# Fitting a minibinder to a YkgJ family protein

How can a small protein cover oily side chains while satisfying the charged groups scattered among them? That is the problem at this site on a YkgJ family cysteine cluster protein from the TACK group, where helices and loops mix leucine and isoleucine with lysine, arginine and aspartate.

Target sequence, possibly a single domain: MTSLNVILPDSGFRCRQCGVCCKSSPPDISFREQEKIEAKGFAGFLEDPNDFSNRAIRRKRDGSCVFFTEENTCQIHDVKPSICRLEPFVIKDIDFKGNRILLALNSLAVKNCKGLCRGKMDASEDITRAAQTIVEDSMEIIAAKMGLPVGDRRVVSLTRKLLCL

Starting binder: MRYMNEYFFSIFNRIYRSAREVRELRRRGDERAARRVFRDMIRYVRRAARRAGIEFDDEFRDAIIDLFDQAYDYLNE

The two are predicted to dock like this:
Amino acid sequence: MTSLNVILPDSGFRCRQCGVCCKSSPPDISFREQEKIEAKGFAGFLEDPNDFSNRAIRRKRDGSCVFFTEENTCQIHDVKPSICRLEPFVIKDIDFKGNRILLALNSLAVKNCKGLCRGKMDASEDITRAAQTIVEDSMEIIAAKMGLPVGDRRVVSLTRKLLCL
Amino acid sequence: MRYMNEYFFSIFNRIYRSAREVRELRRRGDERAARRVFRDMIRYVRRAARRAGIEFDDEFRDAIIDLFDQAYDYLNE
């Protein structure tokens, strides 16, 4: 499958490492992402390890991500999940026929992300790759759950509906 | 419009599991239990939306029901 072309919104962005996204919404992760984090020596980081339908990283008592430190750093920064790499953006639409992924600003991030600015978008290649990976990983997970091949029309349809909620 | 990036896999996994369970309960004629499973799925998604800071409005609920209906229909193919 050819890499989908990612259309970035007309927004400047420079991460200020304020920690807002790490405090408010720890992500769901793919199986591939889980393996990468485990390879770094971490365990016990899923919200419910006995419920395979719950892919969310666990929260600390204060509601923040378990990997977020008092020093405003992420313990797994070098293997951050694609959802975290996509912040403050979300997938708005996917056109598989036109080979495009359309990104938009997360409506909550507009209010909360201190990195949004006029001017240049930093790390645009990382954001692009994150969006492509989320689409690819989501199709793999949906296909596996349904017992269908990744290119099956039902898998493609459900992936688009899920990611564009 | 709402975006649930943070909980994609958990939401899909719950919807799919619920569709399978509803199908099985309906095949046994237990409509009351099937309705409970469906209602519990909706409550789960509402909680996930709240954790993500997303309002659970009528448009979002209808999109979740549409996902459930598609998964349910595919299970019956």

Every structure and outcome here is computed rather than measured. Each variant changes the binder and is compared with the template, the best design so far, which it replaces only if it does better.

## The helices and the N-terminal loop

Q: What does p.Tyr16Phe + p.Leu67Met do?

A: The pair is predicted to be helpful and becomes the template. In the first helix, Phe16 gives up a hydrogen bond to the target's Lys145 backbone but touches Met146 as well as Lys145. In the third, Met67 extends beyond the target's Leu158 to Lys161, Leu162 and Leu165. Broader nonpolar packing may explain the gain, though neither change is isolated.

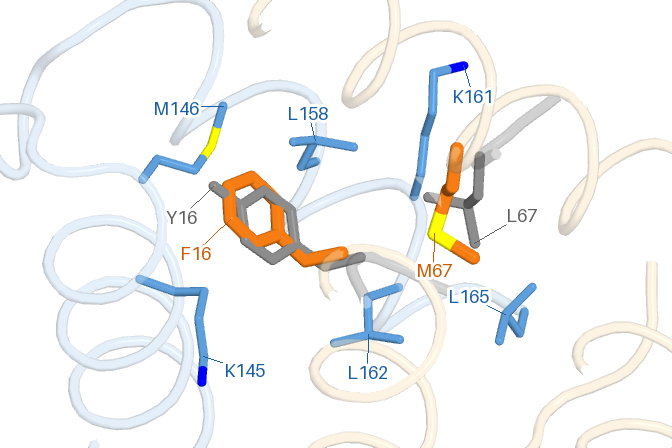
Changes p.Tyr16Phe + p.Leu67Met near target Lys145, Met146, Leu158 and Leu162, with old side chains gray, new ones orange and target residues blue. Here and below, any dashes link polar atoms that lie close in one sampled model; a bond that most other predictions lack is treated as absent in the text.

Q: How does p.Glu6Asp + p.Ser10Asp fare?

A: It is predicted to be very harmful, leaving no reliable binding arrangement. Loop residue Glu6 had hydrogen-bonded to the target's Ser25, and the backbone of Ser10 to its Asp28. A new carboxylate near Asp28 could be repelled.

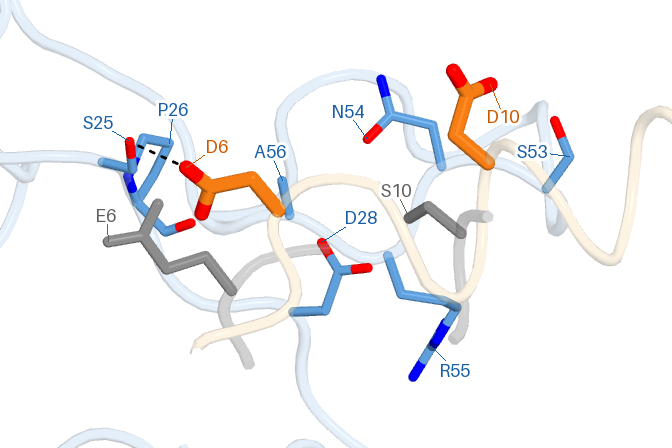
Changes p.Glu6Asp + p.Ser10Asp near target Ser25, Asp28 and Arg55.

Q: What about p.Glu6Leu?

A: This change is predicted to be helpful and is kept. Leu6 trades the Ser25 hydrogen bond for packing against the target's Pro27. It also removes a negative charge near the target's Glu87, probably easing repulsion.

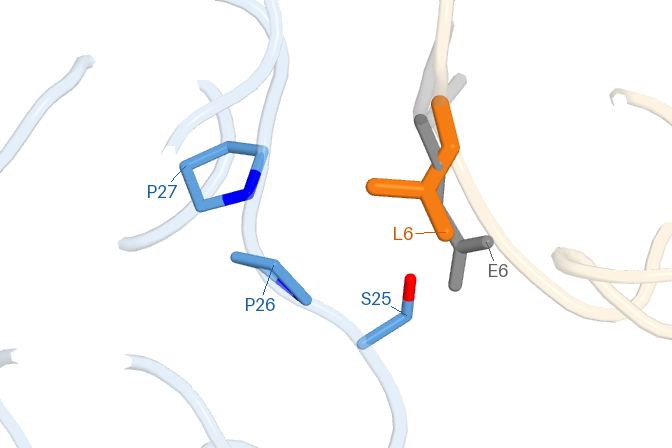
Change p.Glu6Leu beside target Ser25, Pro26 and Pro27.

Q: What follows from p.Arg17Asp + p.Phe60Leu?

A: Predicted to be helpful, both changes enter the template. Arg17 paired with the target's Asp51, whereas Asp17 pairs with its Lys145 and hydrogen-bonds to Ser53. In the third helix, Leu60 only grazes the target's Leu165, where phenylalanine had packed. The new polar contacts are a plausible but unproven cause.

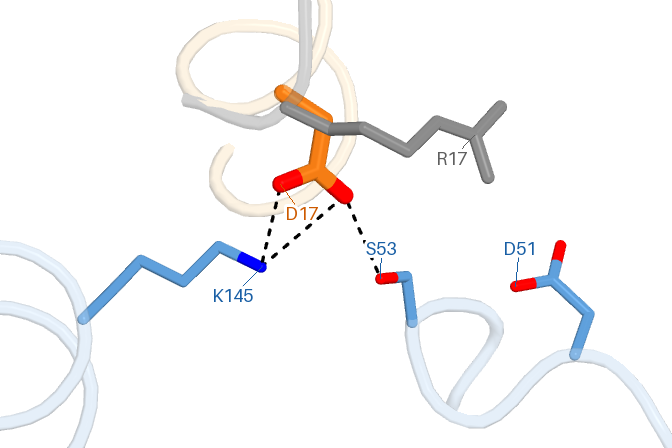
Change p.Arg17Asp among target Asp51, Ser53 and Lys145.

Q: Does p.Phe8Tyr matter?

A: It is predicted to be helpful and is carried forward. Near the start of the first helix, Tyr8 keeps its backbone bond to the target's Asp28 and its packing on Leu162 and Leu163, while also reaching Ile83. The binder's Tyr3 gains a backbone bond to the target's Ser107, so a better-seated loop may contribute.

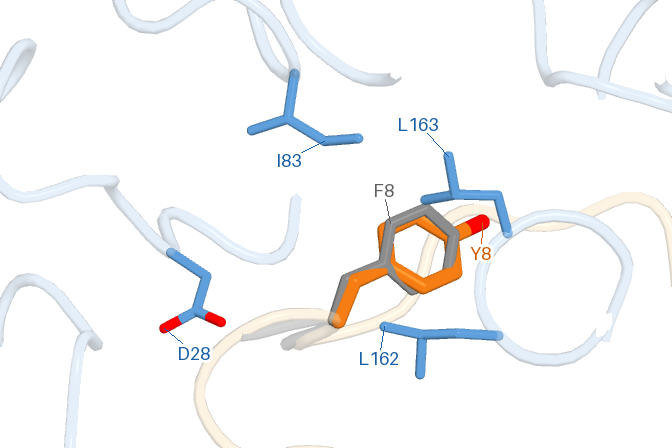
Change p.Phe8Tyr with target Asp28, Ile83, Leu162 and Leu163.

## The entry to the first helix and its face

Q: What happens with p.Tyr3Leu + p.Tyr7Ser?

A: The prediction is that it is harmful. Leu3 leaves the target's Val90, Lys92 and Ser107 for Leu162 and Leu165. Ser7 loses tyrosine's packing on the target's Pro26 and Pro27 and its hydrogen bond to Arg59. The two rings may hold this loop in place.

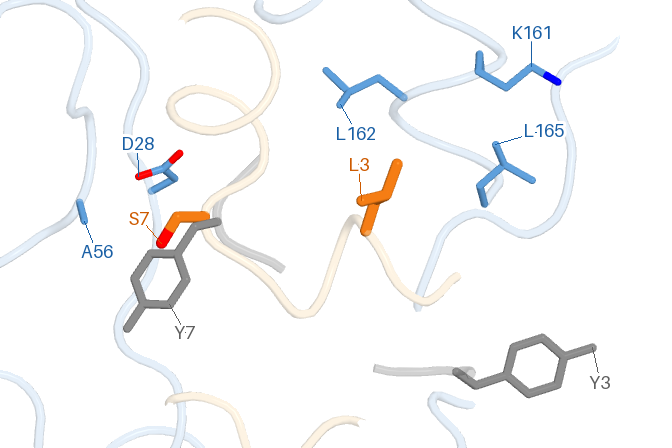
Changes p.Tyr3Leu + p.Tyr7Ser near target Asp28, Ala56, Leu162 and Leu165, with the old binder laid onto the new pose.

Q: And p.Asn13Val + p.Asp17Pro?

A: This variant is predicted to be severely harmful, with no trustworthy placement on the target. Both original residues hydrogen-bonded to the target's Ser53, and Asp17 also paired with its Lys145. Neither new side chain can do so, and proline may distort the helix.

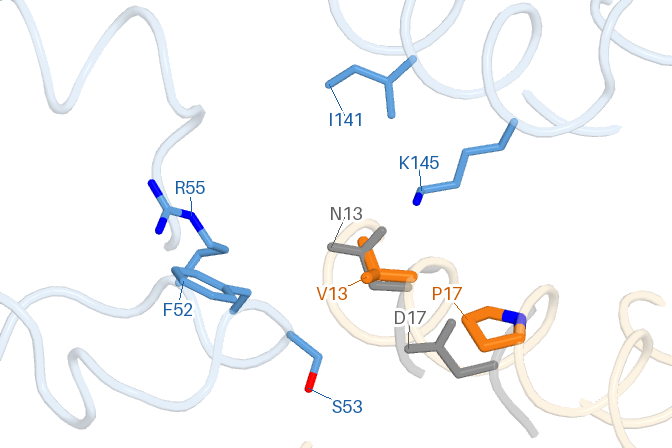
Changes p.Asn13Val + p.Asp17Pro near target Ser53 and Lys145.

Q: How does p.Tyr8Leu + p.Phe9Asn compare?

A: It is predicted to be harmful. Leu8 loses the target's Ile83. Phe9 had spanned a pocket including the target's Ile29, Ser30, Arg55 and Ser138, but Asn9 touches only Asp28 and Ile141. Both backbone bonds to Asp28 survive, which points toward lost packing.

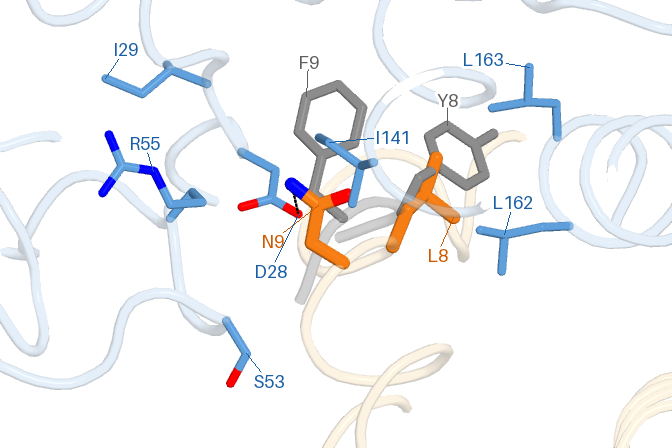
Changes p.Tyr8Leu + p.Phe9Asn near target Asp28, Ile141, Leu162 and Leu163.

## The chain ends and neighboring pockets

Q: What comes of p.Asn5Gln + p.Glu77Asp?

A: Together they are predicted to be harmful. Gln5 moves its hydrogen bond from the target's Phe89 backbone to Ile91 and loses Pro26 and Ile83. At the binder's C-terminus, Asp77 scarcely reaches the target's Arg154, glutamate's salt-bridge partner.

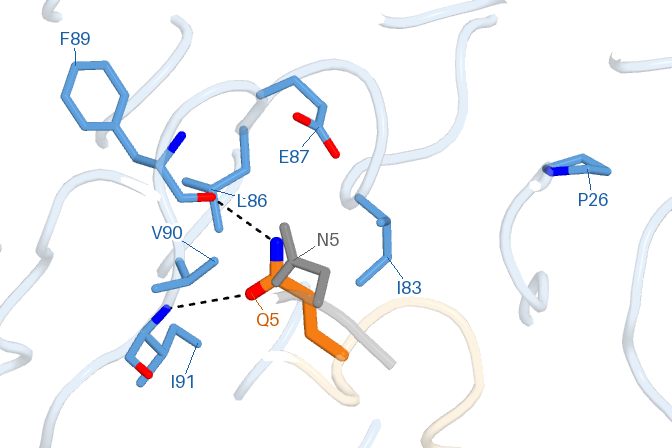
Change p.Asn5Gln near target Pro26, Ile83, Phe89 and Ile91.

Q: What does p.Glu77Asp do alone?

A: It too is predicted to be harmful, so Gln5 need not explain the previous result. Here the salt bridge to the target's Arg154 persists. Some distant N-terminal contacts disappear, but the local contacts offer no explanation.

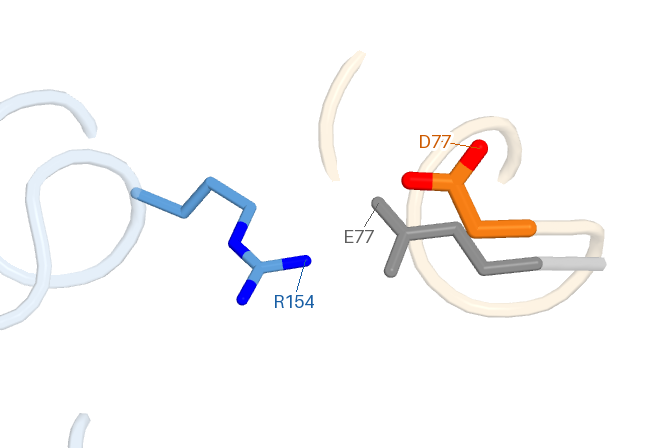
Change p.Glu77Asp opposite target Arg154.

Q: What is the effect of p.Tyr8Trp?

A: Tryptophan is predicted to be harmful here. It retains tyrosine's packing partners and adds the target's Ile134, but loses the backbone bond to Asp28. The larger ring may displace the start of the helix.

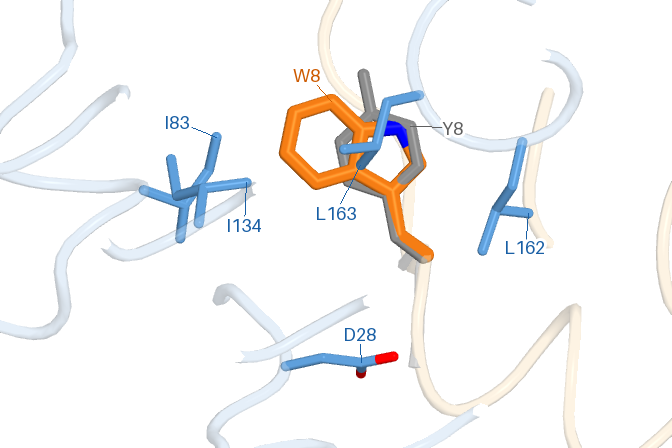
Change p.Tyr8Trp with target Asp28, Ile83, Ile134 and Leu162.

Q: How about p.Arg2Met + p.Asp66Thr?

A: The combination is predicted to be harmful. Met2 rests on the target's Leu108 instead of hydrogen-bonding to its Leu165 backbone. In the third helix, Thr66 still touches the target's Lys161 but cannot form aspartate's salt bridge. Either polar loss could matter.

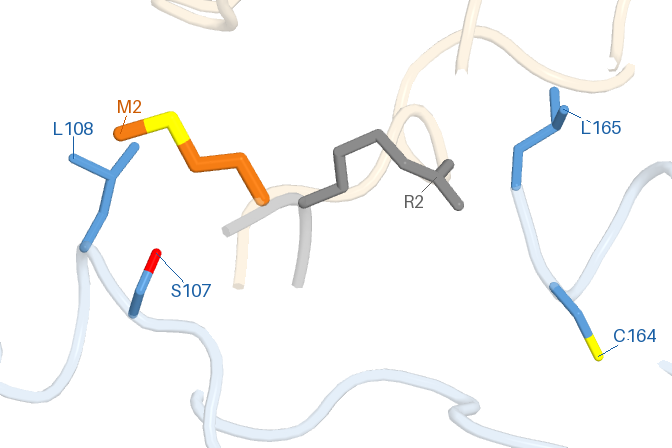
Change p.Arg2Met near target Ser107, Leu108 and Leu165.

## The faces of the first and third helices

Q: Where does p.Phe12Val + p.Asp17Leu lead?

A: It is predicted to be strongly harmful. Val12 keeps the target's Ile142 and Leu162 but no longer reaches Lys145. Leu17 forfeits the salt bridge to that lysine and the hydrogen bond to Ser53. Losing both holds on the lysine may be costly.

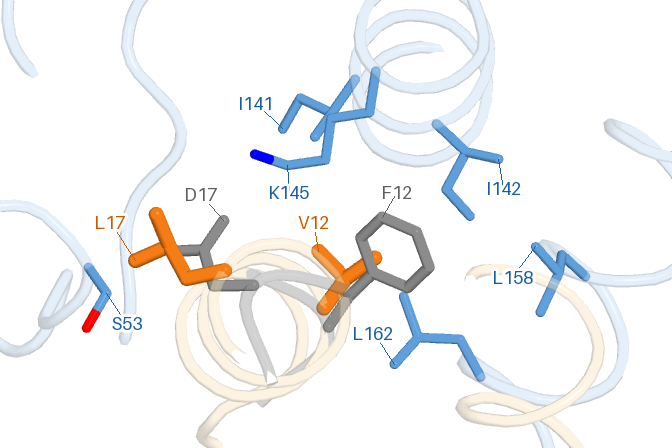
Changes p.Phe12Val + p.Asp17Leu near target Ser53, Ile142 and Lys145.

Q: What of p.Phe12Ile + p.Asn13Gln?

A: This pair is predicted to be very harmful. Ile12 exchanges the target's Lys145 for Ser138 and Ile141. Gln13 keeps the bond to the target's Ser53 backbone and adds Phe31, Ile141 and Lys145. Elsewhere, the binder's Ile64 and Met67 lose the target's Leu165, suggesting that the added contacts come with a poorer overall fit.

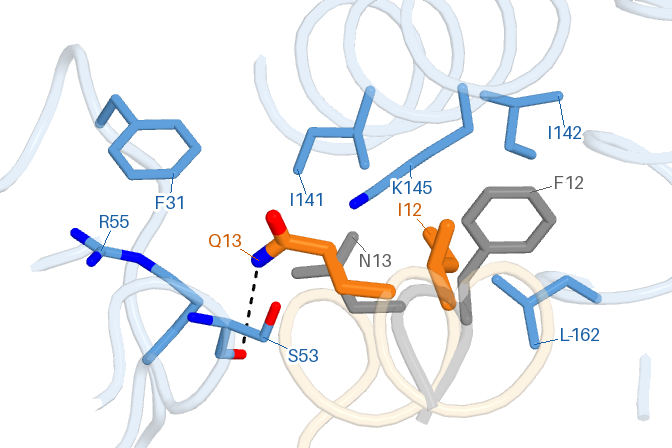
Changes p.Phe12Ile + p.Asn13Gln near target Phe31, Ser53, Ile141 and Lys145.

Q: What does p.Ser10Asp + p.Phe16Trp bring?

A: The variant is predicted to be harmful, and the binder shifts. Asp10 loses serine's hydrogen bonds to the target's Asp28 and Arg55 backbone, while Trp16 adds the target's Leu158 to its partners. Repulsion from Asp28 would fit both Asp10 variants, but neither tests it alone.

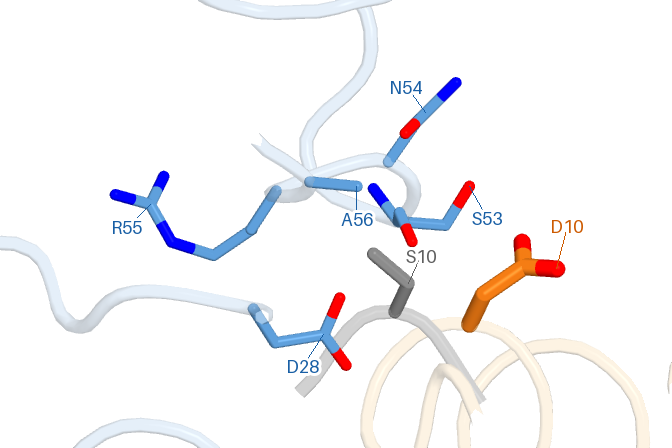
Change p.Ser10Asp near target Asp28, Ser53 and Arg55.

Q: How does the site respond to p.Phe9Lys?

A: Lysine is predicted to be harmful. It loses the backbone bond to the target's Asp28 and packing on Arg55, Asp137 and Ser138, and forms no salt bridge. Despite its acidic residues, this pocket seems to prefer a ring.

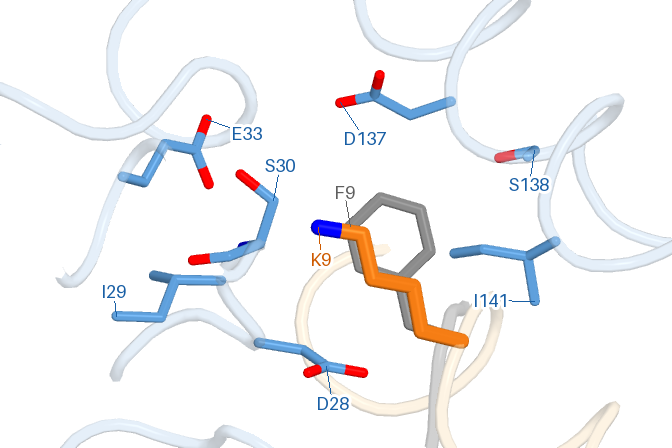
Change p.Phe9Lys among target Asp28, Ile29, Asp137 and Ile141.

Q: What results from p.Met67Gln?

A: This single change is predicted to be severely harmful. Gln67 keeps the target's Leu158 and Leu162 but loses Lys161 and Leu165. Glutamine is close to methionine in length, so placing a polar amide among leucines is the likely cost.

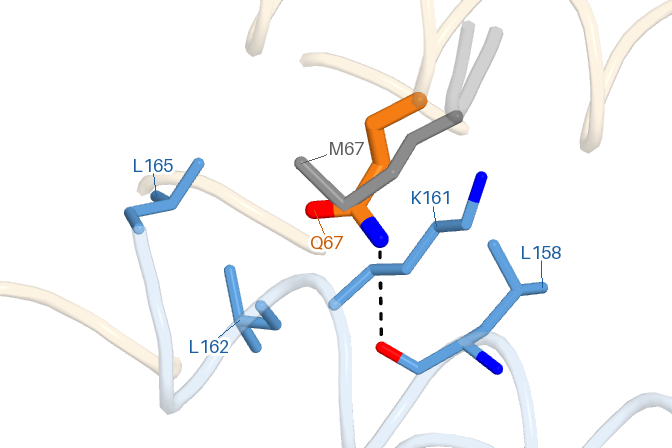
Change p.Met67Gln against target Leu158, Lys161, Leu162 and Leu165.

Q: And what of p.Tyr74Trp?

A: It is predicted to be harmful. Late in the third helix, Trp74 preserves tyrosine's hydrogen bond to the target's Met146 backbone and its packing on Met146, Leu148 and Arg154. Some N-terminal contacts vanish, but nothing local explains the decline.

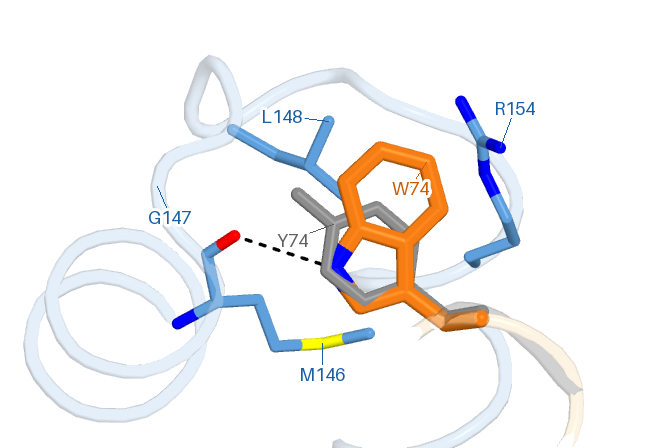
Change p.Tyr74Trp beside target Met146, Leu148 and Arg154.

## The whole interface

The best design carries p.Glu6Leu + p.Phe8Tyr + p.Tyr16Phe + p.Arg17Asp + p.Phe60Leu + p.Leu67Met. It is predicted to be far better than the start, with a confidently modelled interface.

Final binder: MRYMNLYYFSIFNRIFDSAREVRELRRRGDERAARRVFRDMIRYVRRAARRAGIEFDDELRDAIIDMFDQAYDYLNE

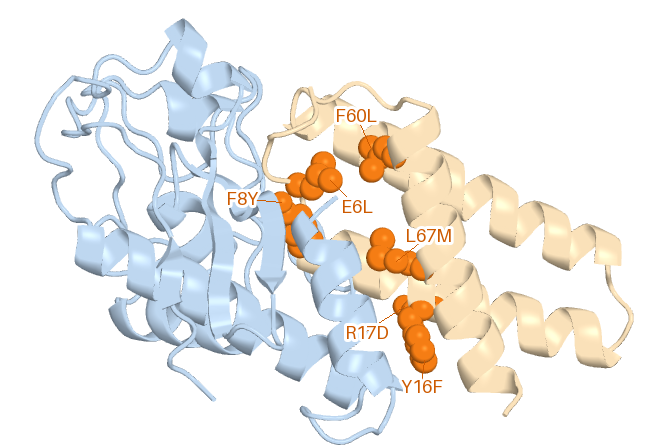
The final complex, with the target pale blue, the binder pale orange and side chains that differ from the start as orange spheres.

The predictions favor a nonpolar center: binder Met67 against the target's leucines, Phe9 in the pocket by target Ile141, and Tyr8 against target Ile83. Single changes also support leucine over glutamate at binder position 6, glutamate over aspartate at 77, and tyrosine over tryptophan at 74.

Paired changes suggest, less firmly, keeping binder rings at 3, 7, 12 and 16. They also favor small polar partners: binder Ser10 for target Asp28, Asn13 for target Ser53, and aspartates at 17 and 66 for target Lys145 and Lys161.

The predictions argue against an amide at binder position 67, lysine at 9, tryptophan at 8, and probably an acid at 10 or proline at 17. Extra contacts appear to be a poor trade when they cost the first helix its backbone bonds to the target's Asp28.